How does a small protein hold on to a surface that mixes oily side chains, negative charges and exposed backbone? That is the problem posed by this site on YedF, a bacterial sulfurtransferase-like selenium metabolism protein. Covering nonpolar groups is generally favorable, but polar groups that give up their water need new partners.

The target sequence: MNPTKDNKKAVVLVFKGKGMGITNAQELKEKLANTFLTLLSGSNTLPKAICFYTDGVHLICQGSPILDILKDLEEKGVTLIACKTCLDYFNILDKVEVGIVGGMPDIISALWQADLVIEV

The starting design, a 75-residue minibinder: GRNIDESELSAEGRAYYKWIRRHARRVEAVAAAALAEGLSLEEAAERVFEDFRRRYGFESVDRRAFVEIARRFLQ

This is the structural model for those sequences.
């Protein structure tokens, strides 16, 4: 890695589900999301933003197994953007524990400014 | 400030309060600098909003609601 050249790449992650991947094995999805984010946090490979919509909004709410790692990422300057419409739909807006309760304009802005978008 | 009665807040207000509280050290430092310049508490809360906007780059956060929560946090 070239630290003088590469360290400002704008990577945006997207969570549409309650964890990493597509499977009925919910505990596996949660374990993998936690491992993935923990390893990213422990490296110099931080995304600029993480967007959460549809089922992904549950990840920033009370009871989520990845709240601690998400709070760590936010402290390190990663922008966490959760869709307000989705939170309202699930009636969990009052359960948010980390991140910005944002709108679709915030998500669009993050995606359009990204150098790379990774749907997790 | 950290003793805001959350039951009096809307769900969105509670989300802003938790966000502000999670960054309490930064919020208080920004506000203290504003107050040292002679700004009002309301103006200090506006400075907190702009600091968060610069750091996190958001568009749709309700400025008025956020600033009110920040102002109450700083009291």
């Amino acid at each position: 890695m070239n630290p003088t050249k590469d360290n400002k790449k704008a990577v945006v992650l997207v969570f549409k589900g309650k964890g990493m991947g597509i499977t009925n094995a919910q505990e596996l999805k949660e374990k993998l999301a936690n491992t993935f984010l923990t390893l990213l946090s422990g490296s110099n490979t931080l995304p600029k933003a993480i967007c959460f919509y549809t089922d992904g909004v549950h990840l920033i709410c009370q009871g989520s197994p990845i709240l601690d790692i998400l709070k760590d990422l936010e402290e390190k300057g990663v922008t966490l953007i959760a869709c307000k419409t989705c939170l309202d739909y699930f009636n969990i807006l009052d359960k948010v524990e980390v991140g910005i309760v944002g709108g679709m304009p915030d998500i669009i802005s993050a995606l359009w400014q990204a150098d790379l978008v990774i749907e997790v | 400030g950290r003793n805001i009665d959350e039951s009096e807040l809307s769900a969105e207000g509670r989300a802003y309060y938790k966000w502000i509280r999670r960054h309490a050290r930064r919020v208080e430092a920004v506000a203290a600098a504003a107050l040292a310049e002679g700004l009002s508490l309301e103006e200090a809360a506006e400075r907190v909003f702009e600091d968060f906007r610069r750091r996190y780059g958001f568009e749709s956060v309700d400025r008025r609601a956020f600033v009110e929560i920040a102002r109450r946090f700083l009291q």

The target's strand residues T79, I100 and V101 lie at the site, along with the acidic E74, D94, E97 and D106 in helices and a loop. Each variant is made from the working design, the best so far, and compared with it. All structures here are computed, so every effect on binding is a prediction rather than a measurement.

## Variant 1: H23Q

H23, in the binder's first helix, rests against the target's E74 and hydrogen-bonds to it. Changing it to glutamine brings a predicted loss. The variant has no reliable modeled placement, so its contacts are unknown. Glutamine can also donate a hydrogen bond, but may hold it in position less well than a rigid ring.

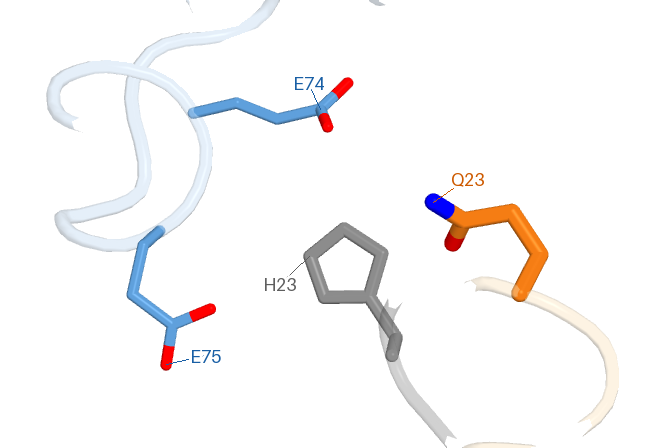
H23Q overlaid on the working design's pose, with the old side chain gray, the new one orange and target residues E74 and E75 blue. Each close-up shows one of several predicted models, with close polar atoms joined by dashes; the description keeps to bonds found in a majority of the models.

## Variant 2: H23N/S60F

Asparagine now replaces H23, the partner of target E74, and phenylalanine replaces the loop residue S60, which hydrogen-bonds to the target's D106 and G103 backbone. The pair comes out behind in the prediction, with an uncertain binding geometry. Losing serine's hydroxyl could be responsible, as could losing the histidine ring.

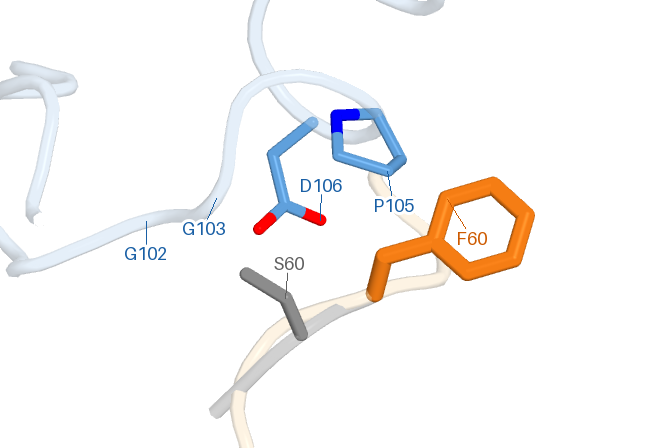
S60F beside target residues G102, G103, P105 and D106.

## Variant 3: R22D

From the first helix, R22 forms a salt bridge with the target's E74, hydrogen-bonds to the E97 backbone and touches K71 and V98. Aspartate here produces a large predicted loss. No dependable complex emerges, but a short, negative side chain probably both breaks these links and repels E74.

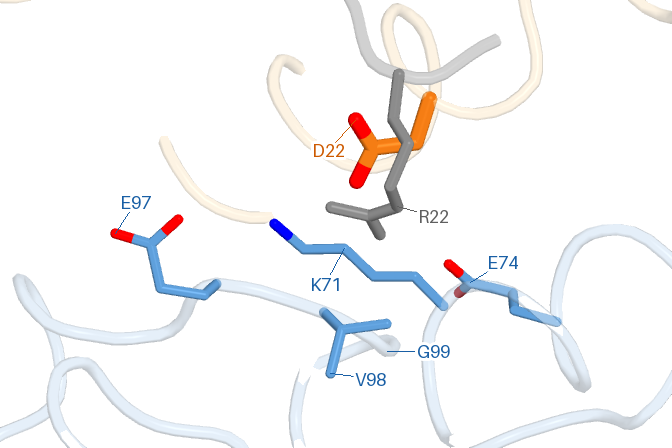
R22D with target residues K71, E74, E97 and V98.

## Variant 4: E59F

The binder's loop residue E59 hydrogen-bonds to target D106 through its backbone. With phenylalanine in its place, the prediction is essentially unchanged, and the mutation is not kept. The backbone bond survives, as it needs no particular side chain. The ring adds contact with the target's D106 and S109, to no evident benefit.

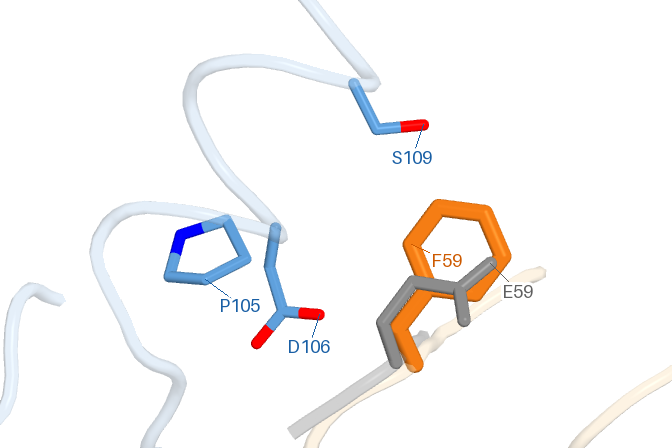
E59F near target residues P105, D106 and S109.

## Variant 5: A15R/R55N/E59D

Binder A15 only grazes the target's V101, R55 in the second helix hydrogen-bonds to the target's E75 backbone, and E59 has its backbone bond to D106. Mutating all three puts the variant far behind in the prediction. Its placement is unresolved. A long arginine may crowd position 15, or asparagine may fall short of E75, but the effects cannot be separated.

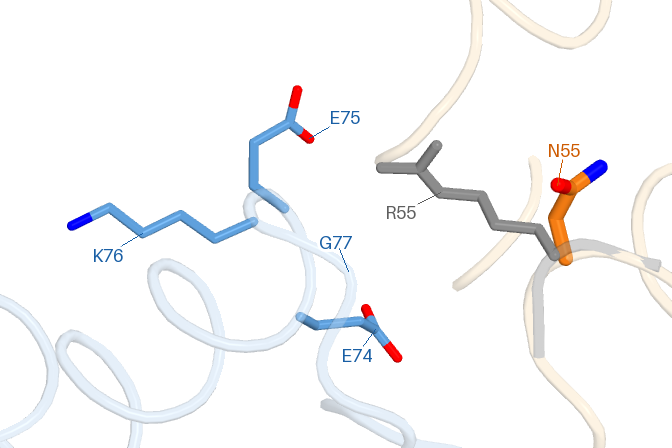
R55N overlaid on the working design's pose, near target residues E74 to G77.

## Variant 6: A11E/R55H

A11, in the first helix, sits against the target's L93 and D94, while R55 reaches the backbone of target E75. The result of replacing both is a predicted loss, with no trustworthy structure to inspect. A glutamate next to D94 plausibly causes repulsion, though the shorter side chain at 55 may also contribute.

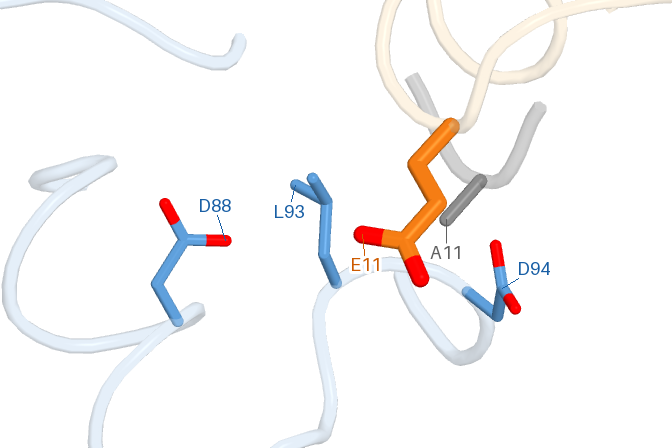
A11E with target residues D88, L93 and D94.

## Variant 7: R14Y/S60L

R14 makes a salt bridge with the target's D94, and S60 ties the binder's loop to target G103 and D106. This variant falls behind in the prediction, and where it would sit is unclear. Tyrosine lacks the charge and leucine the hydroxyl, so either may cost a polar link.

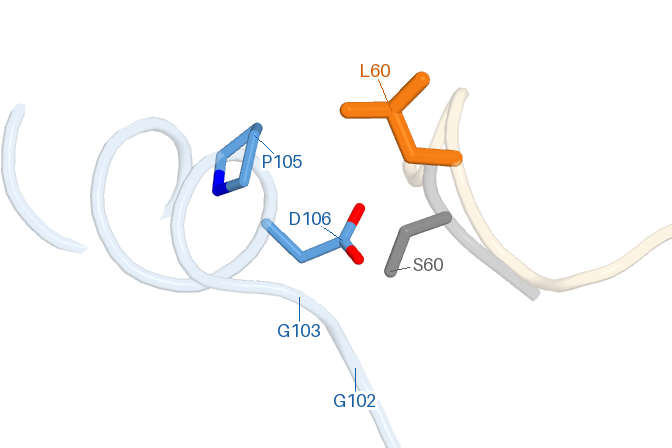
S60L beside target residues G102, G103, P105 and D106.

## Variant 8: F58W

The loop residue F58 lies against the target's I100. Enlarging it to tryptophan gives a large predicted gain, and this becomes the working design.

W58 still touches I100, and the contact changes appear elsewhere. Binder Y16 now meets I100 too, while W19 trades its hydrogen bond to target E74 for packing against E74 and G99. Binder K18 and Y56 lose some packing. The larger ring may settle the binder into a closer fit around I100.

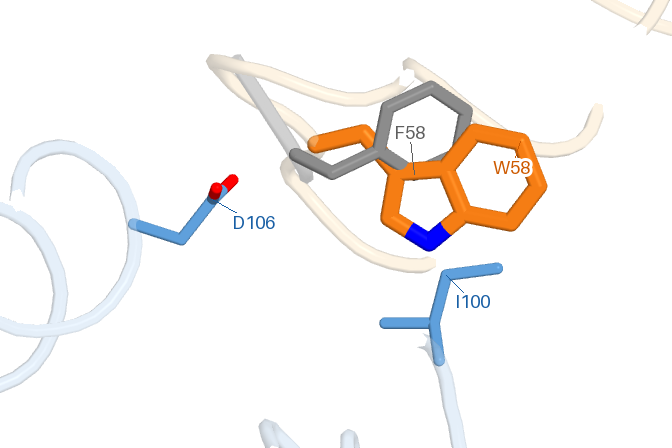
F58W with target residues I100 and D106.

## Variant 9: K18Y/W58Y

K18, in the first helix, forms a salt bridge with target E97 and hydrogen-bonds to the backbone of D94 and V96, while W58 covers I100. Tyrosine at both positions leads to a large predicted loss. The new contacts cannot be read with confidence. Both the missing charge and the smaller ring are reasonable suspects.

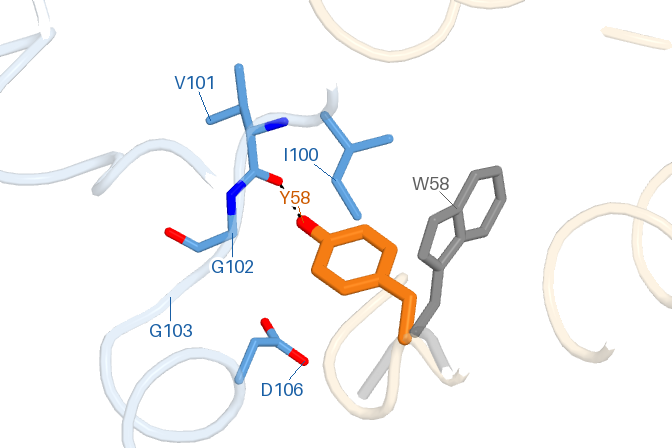
W58Y near target residues I100 to G103 and D106.

## Variant 10: K18R/R22V/Y56V

Binder K18 and R22 pair with the target's E97 and E74. Y56, in the second helix, lies along target G77, V78 and T79, hydrogen-bonding to T79 and the E74 backbone. The triple mutant comes out far behind in the prediction, without a settled position on the target. Since K18R preserves the charge, the two short valines seem likelier causes, though neither is isolated.

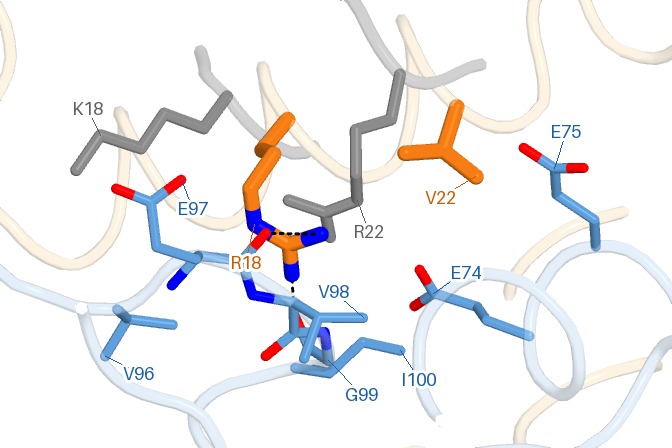
K18R and R22V with target residues E74, E75 and V96 to I100.

## Variant 11: A11L/R22E

A11 contacts the target's L93 and D94, while R22 links target E74 with the backbone of E97 and G99. A large predicted loss follows these substitutions. The modeled arrangement is unreliable, but the result echoes R22D, suggesting again that an acid is poorly suited to facing E74. Leucine's share is unknown.

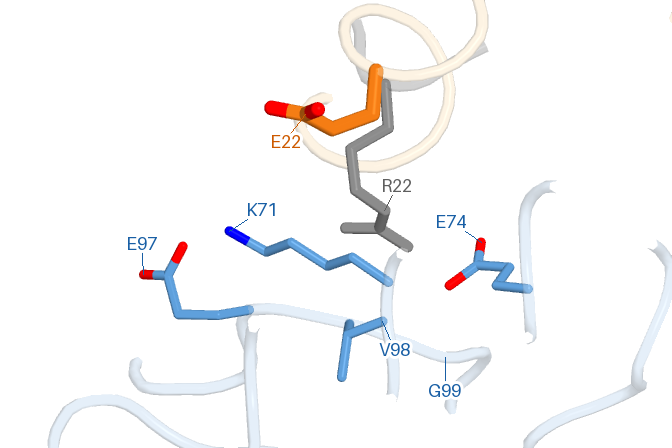
R22E overlaid on the working design's pose, near target residues K71, E74 and E97 to G99.

## Variant 12: R22N

Neutral asparagine now replaces R22, with its salt bridge to target E74 and bonds to the target backbone. It comes out behind in the prediction. N22 retains only the hydrogen bond to the E97 backbone, and binder K18 loses its bonds to D94 and V96 while settling against E97. Arginine's reach and charge appear to supply something that polarity alone cannot.

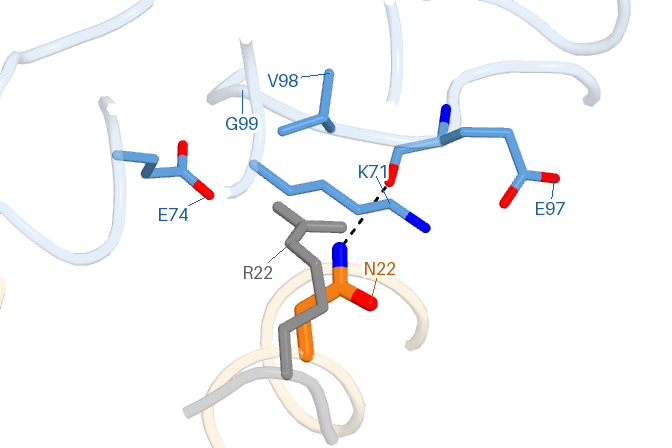
R22N with target residues K71, E74 and E97 to G99.

## Variant 13: E12L/Y56H

E12, in the first helix, touches the target's K84, and Y56 spans from the target's E74 backbone to T79. Together the mutations yield a predicted gain, and both are carried forward.

L12 keeps the K84 contact and adds target L93 and V101, while H56 holds only a hydrogen bond to T79. Binder Y16 gains a bond to the V101 backbone, and K18 loses its bond to the D94 backbone. Leucine's nonpolar contacts may outweigh what is given up, but neither mutation is tested alone.

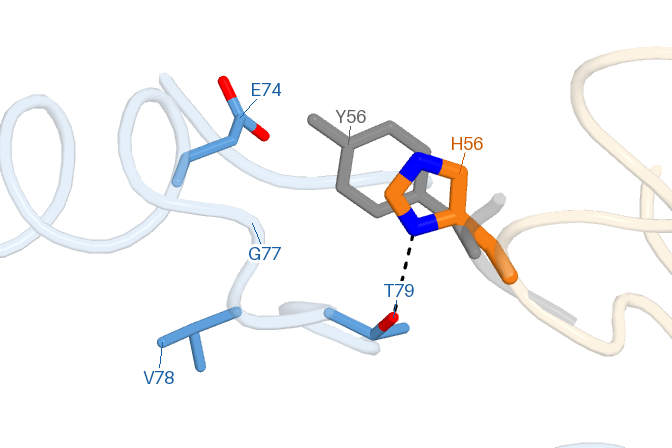
Y56H beside target residues E74, G77, V78 and T79.

## Variant 14: K18Y/W58I

K18 engages the target's E97 and V96 backbone, and W58 rests on I100. In the prediction, this pair lands far behind. Y18 still touches E97 but makes neither polar link. I58 reaches target I81, I100 and D106, yet binder Y16 loses its hold on I100 and V101. The lost salt bridge and the disturbed packing could both matter.

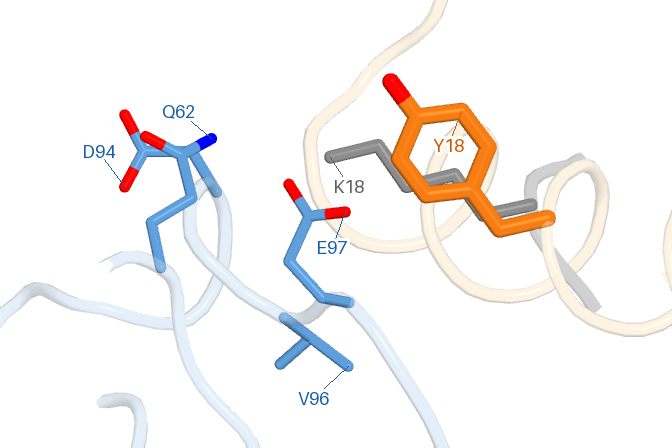
K18Y with target residues Q62, D94, V96 and E97.

## Variant 15: A11S/W19Y/E59Q

A11 sits by the target's L93 and D94, W19 lies over E74, G99 and I100, and E59 meets P105, D106 and S109. The combination comes out ahead in the prediction and becomes the working design.

S11 and Q59 keep their predecessors' contacts. Y19 stays on G99 and I100 but leaves E74, and F66, in the binder's third helix, now reaches I100. A better fit there, or less negative charge near D106, might explain the shared gain.

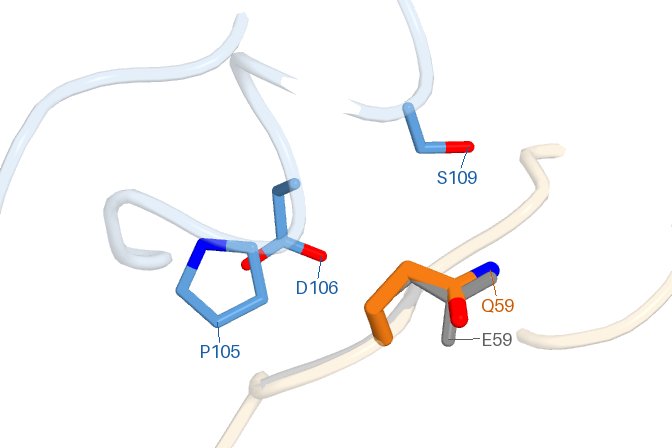
E59Q near target residues P105, D106 and S109.

## Variant 16: K18D/W58L/V61L

K18 pairs with target E97, while the loop residues W58 and V61 both contact target I100. Changing all three causes a large predicted loss. Both leucines still reach I100, and L58 adds I81 and D106, but D18 merely brushes the target's V96. Reversing the charge near E97 is a likely cost, possibly compounded by losing the broad tryptophan ring.

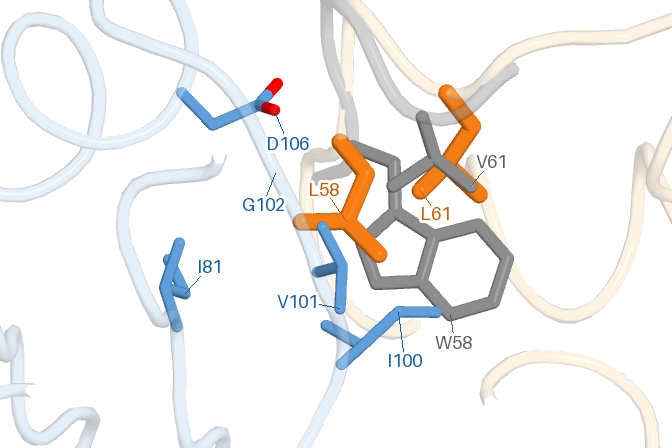
W58L and V61L with target residues I81, I100 to G102 and D106.

## Variant 17: S11A

S11, against the target's L93 and D94, returns to alanine. The prediction stays about level, so the working design keeps serine. Alanine touches the same residues, which suggests that variant 15 owes its gain to W19Y, E59Q or both.

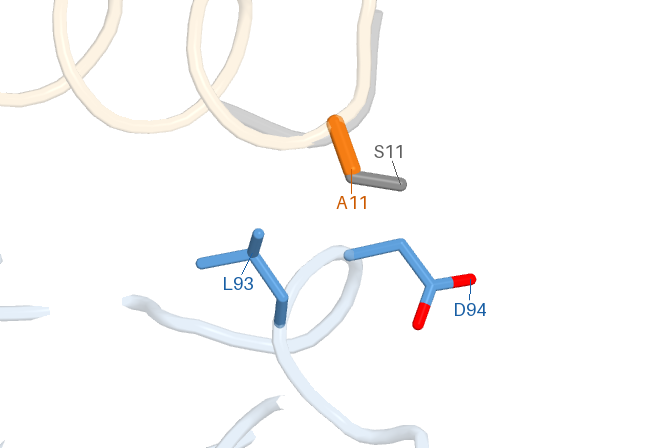
S11A beside target residues L93 and D94.

## Variant 18: R14Y/R22P

By now R14 only skims target D94, whereas R22 still bridges E74 and the backbone of E97 and G99. This variant ends up far behind in the prediction. Y14 makes only glancing contacts, P22 scarcely reaches E74, and binder K18 loses its bond to the V96 backbone. Proline removes arginine's polar links and may also distort the helix.

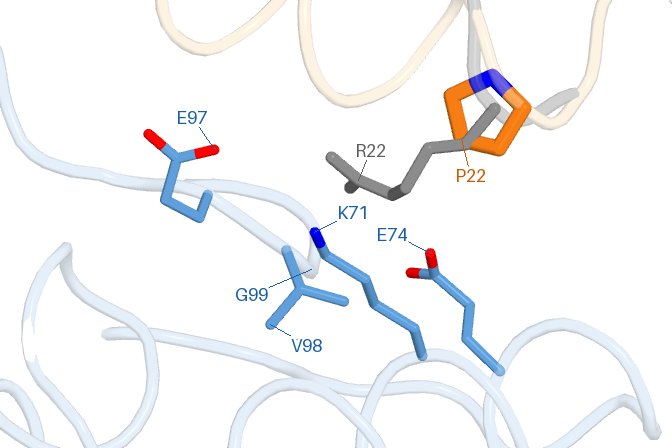
R22P with target residues K71, E74 and E97 to G99.

## What the target asks of a binder

The best design is variant 15, which carries A11S/E12L/W19Y/Y56H/F58W/E59Q. It comes out far ahead of the start in the prediction, with a confidently modeled interface.

Its sequence: GRNIDESELSSLGRAYYKYIRRHARRVEAVAAAALAEGLSLEEAAERVFEDFRRRHGWQSVDRRAFVEIARRFLQ

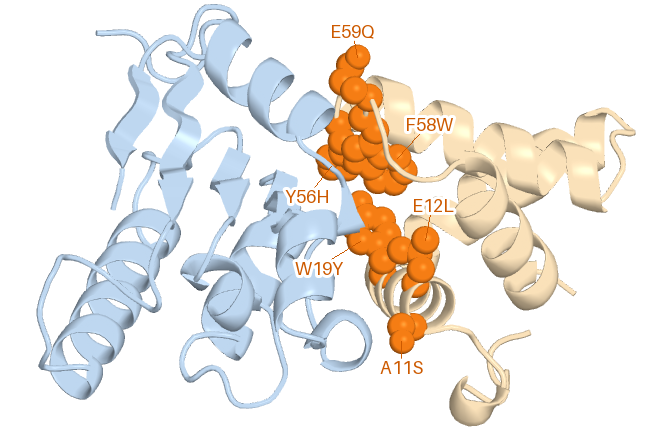
The final complex, with the target pale blue, the binder pale orange and side chains that differ from the start as orange spheres.

The predictions favor a largely aromatic cluster around the target's I100, built from binder Y16, Y19, W58, V61 and F66. Tryptophan at 58 is the one mutation that gives a predicted gain on its own. Nearby, L12 and A15 offer nonpolar contact to target V101 and V96.

They also favor long, positive side chains at binder positions 18 and 22, which pair with target E97 and E74 while bonding to exposed backbone. The case for R22 is more direct, because K18 only changes alongside other residues. Histidine is preferred to glutamine at 23, and H56 and S60 supply hydrogen bonds to the target's T79, G103 and D106. There is more freedom at 11, where alanine and serine both serve, and at 59, which hydrogen-bonds through its backbone.

The predictions argue most strongly against shortening R22 or making it acidic. With less certainty, since the mutations come in combinations, they also disfavor acids at 11 and 18, smaller residues at 58 and bulky nonpolar ones at 60.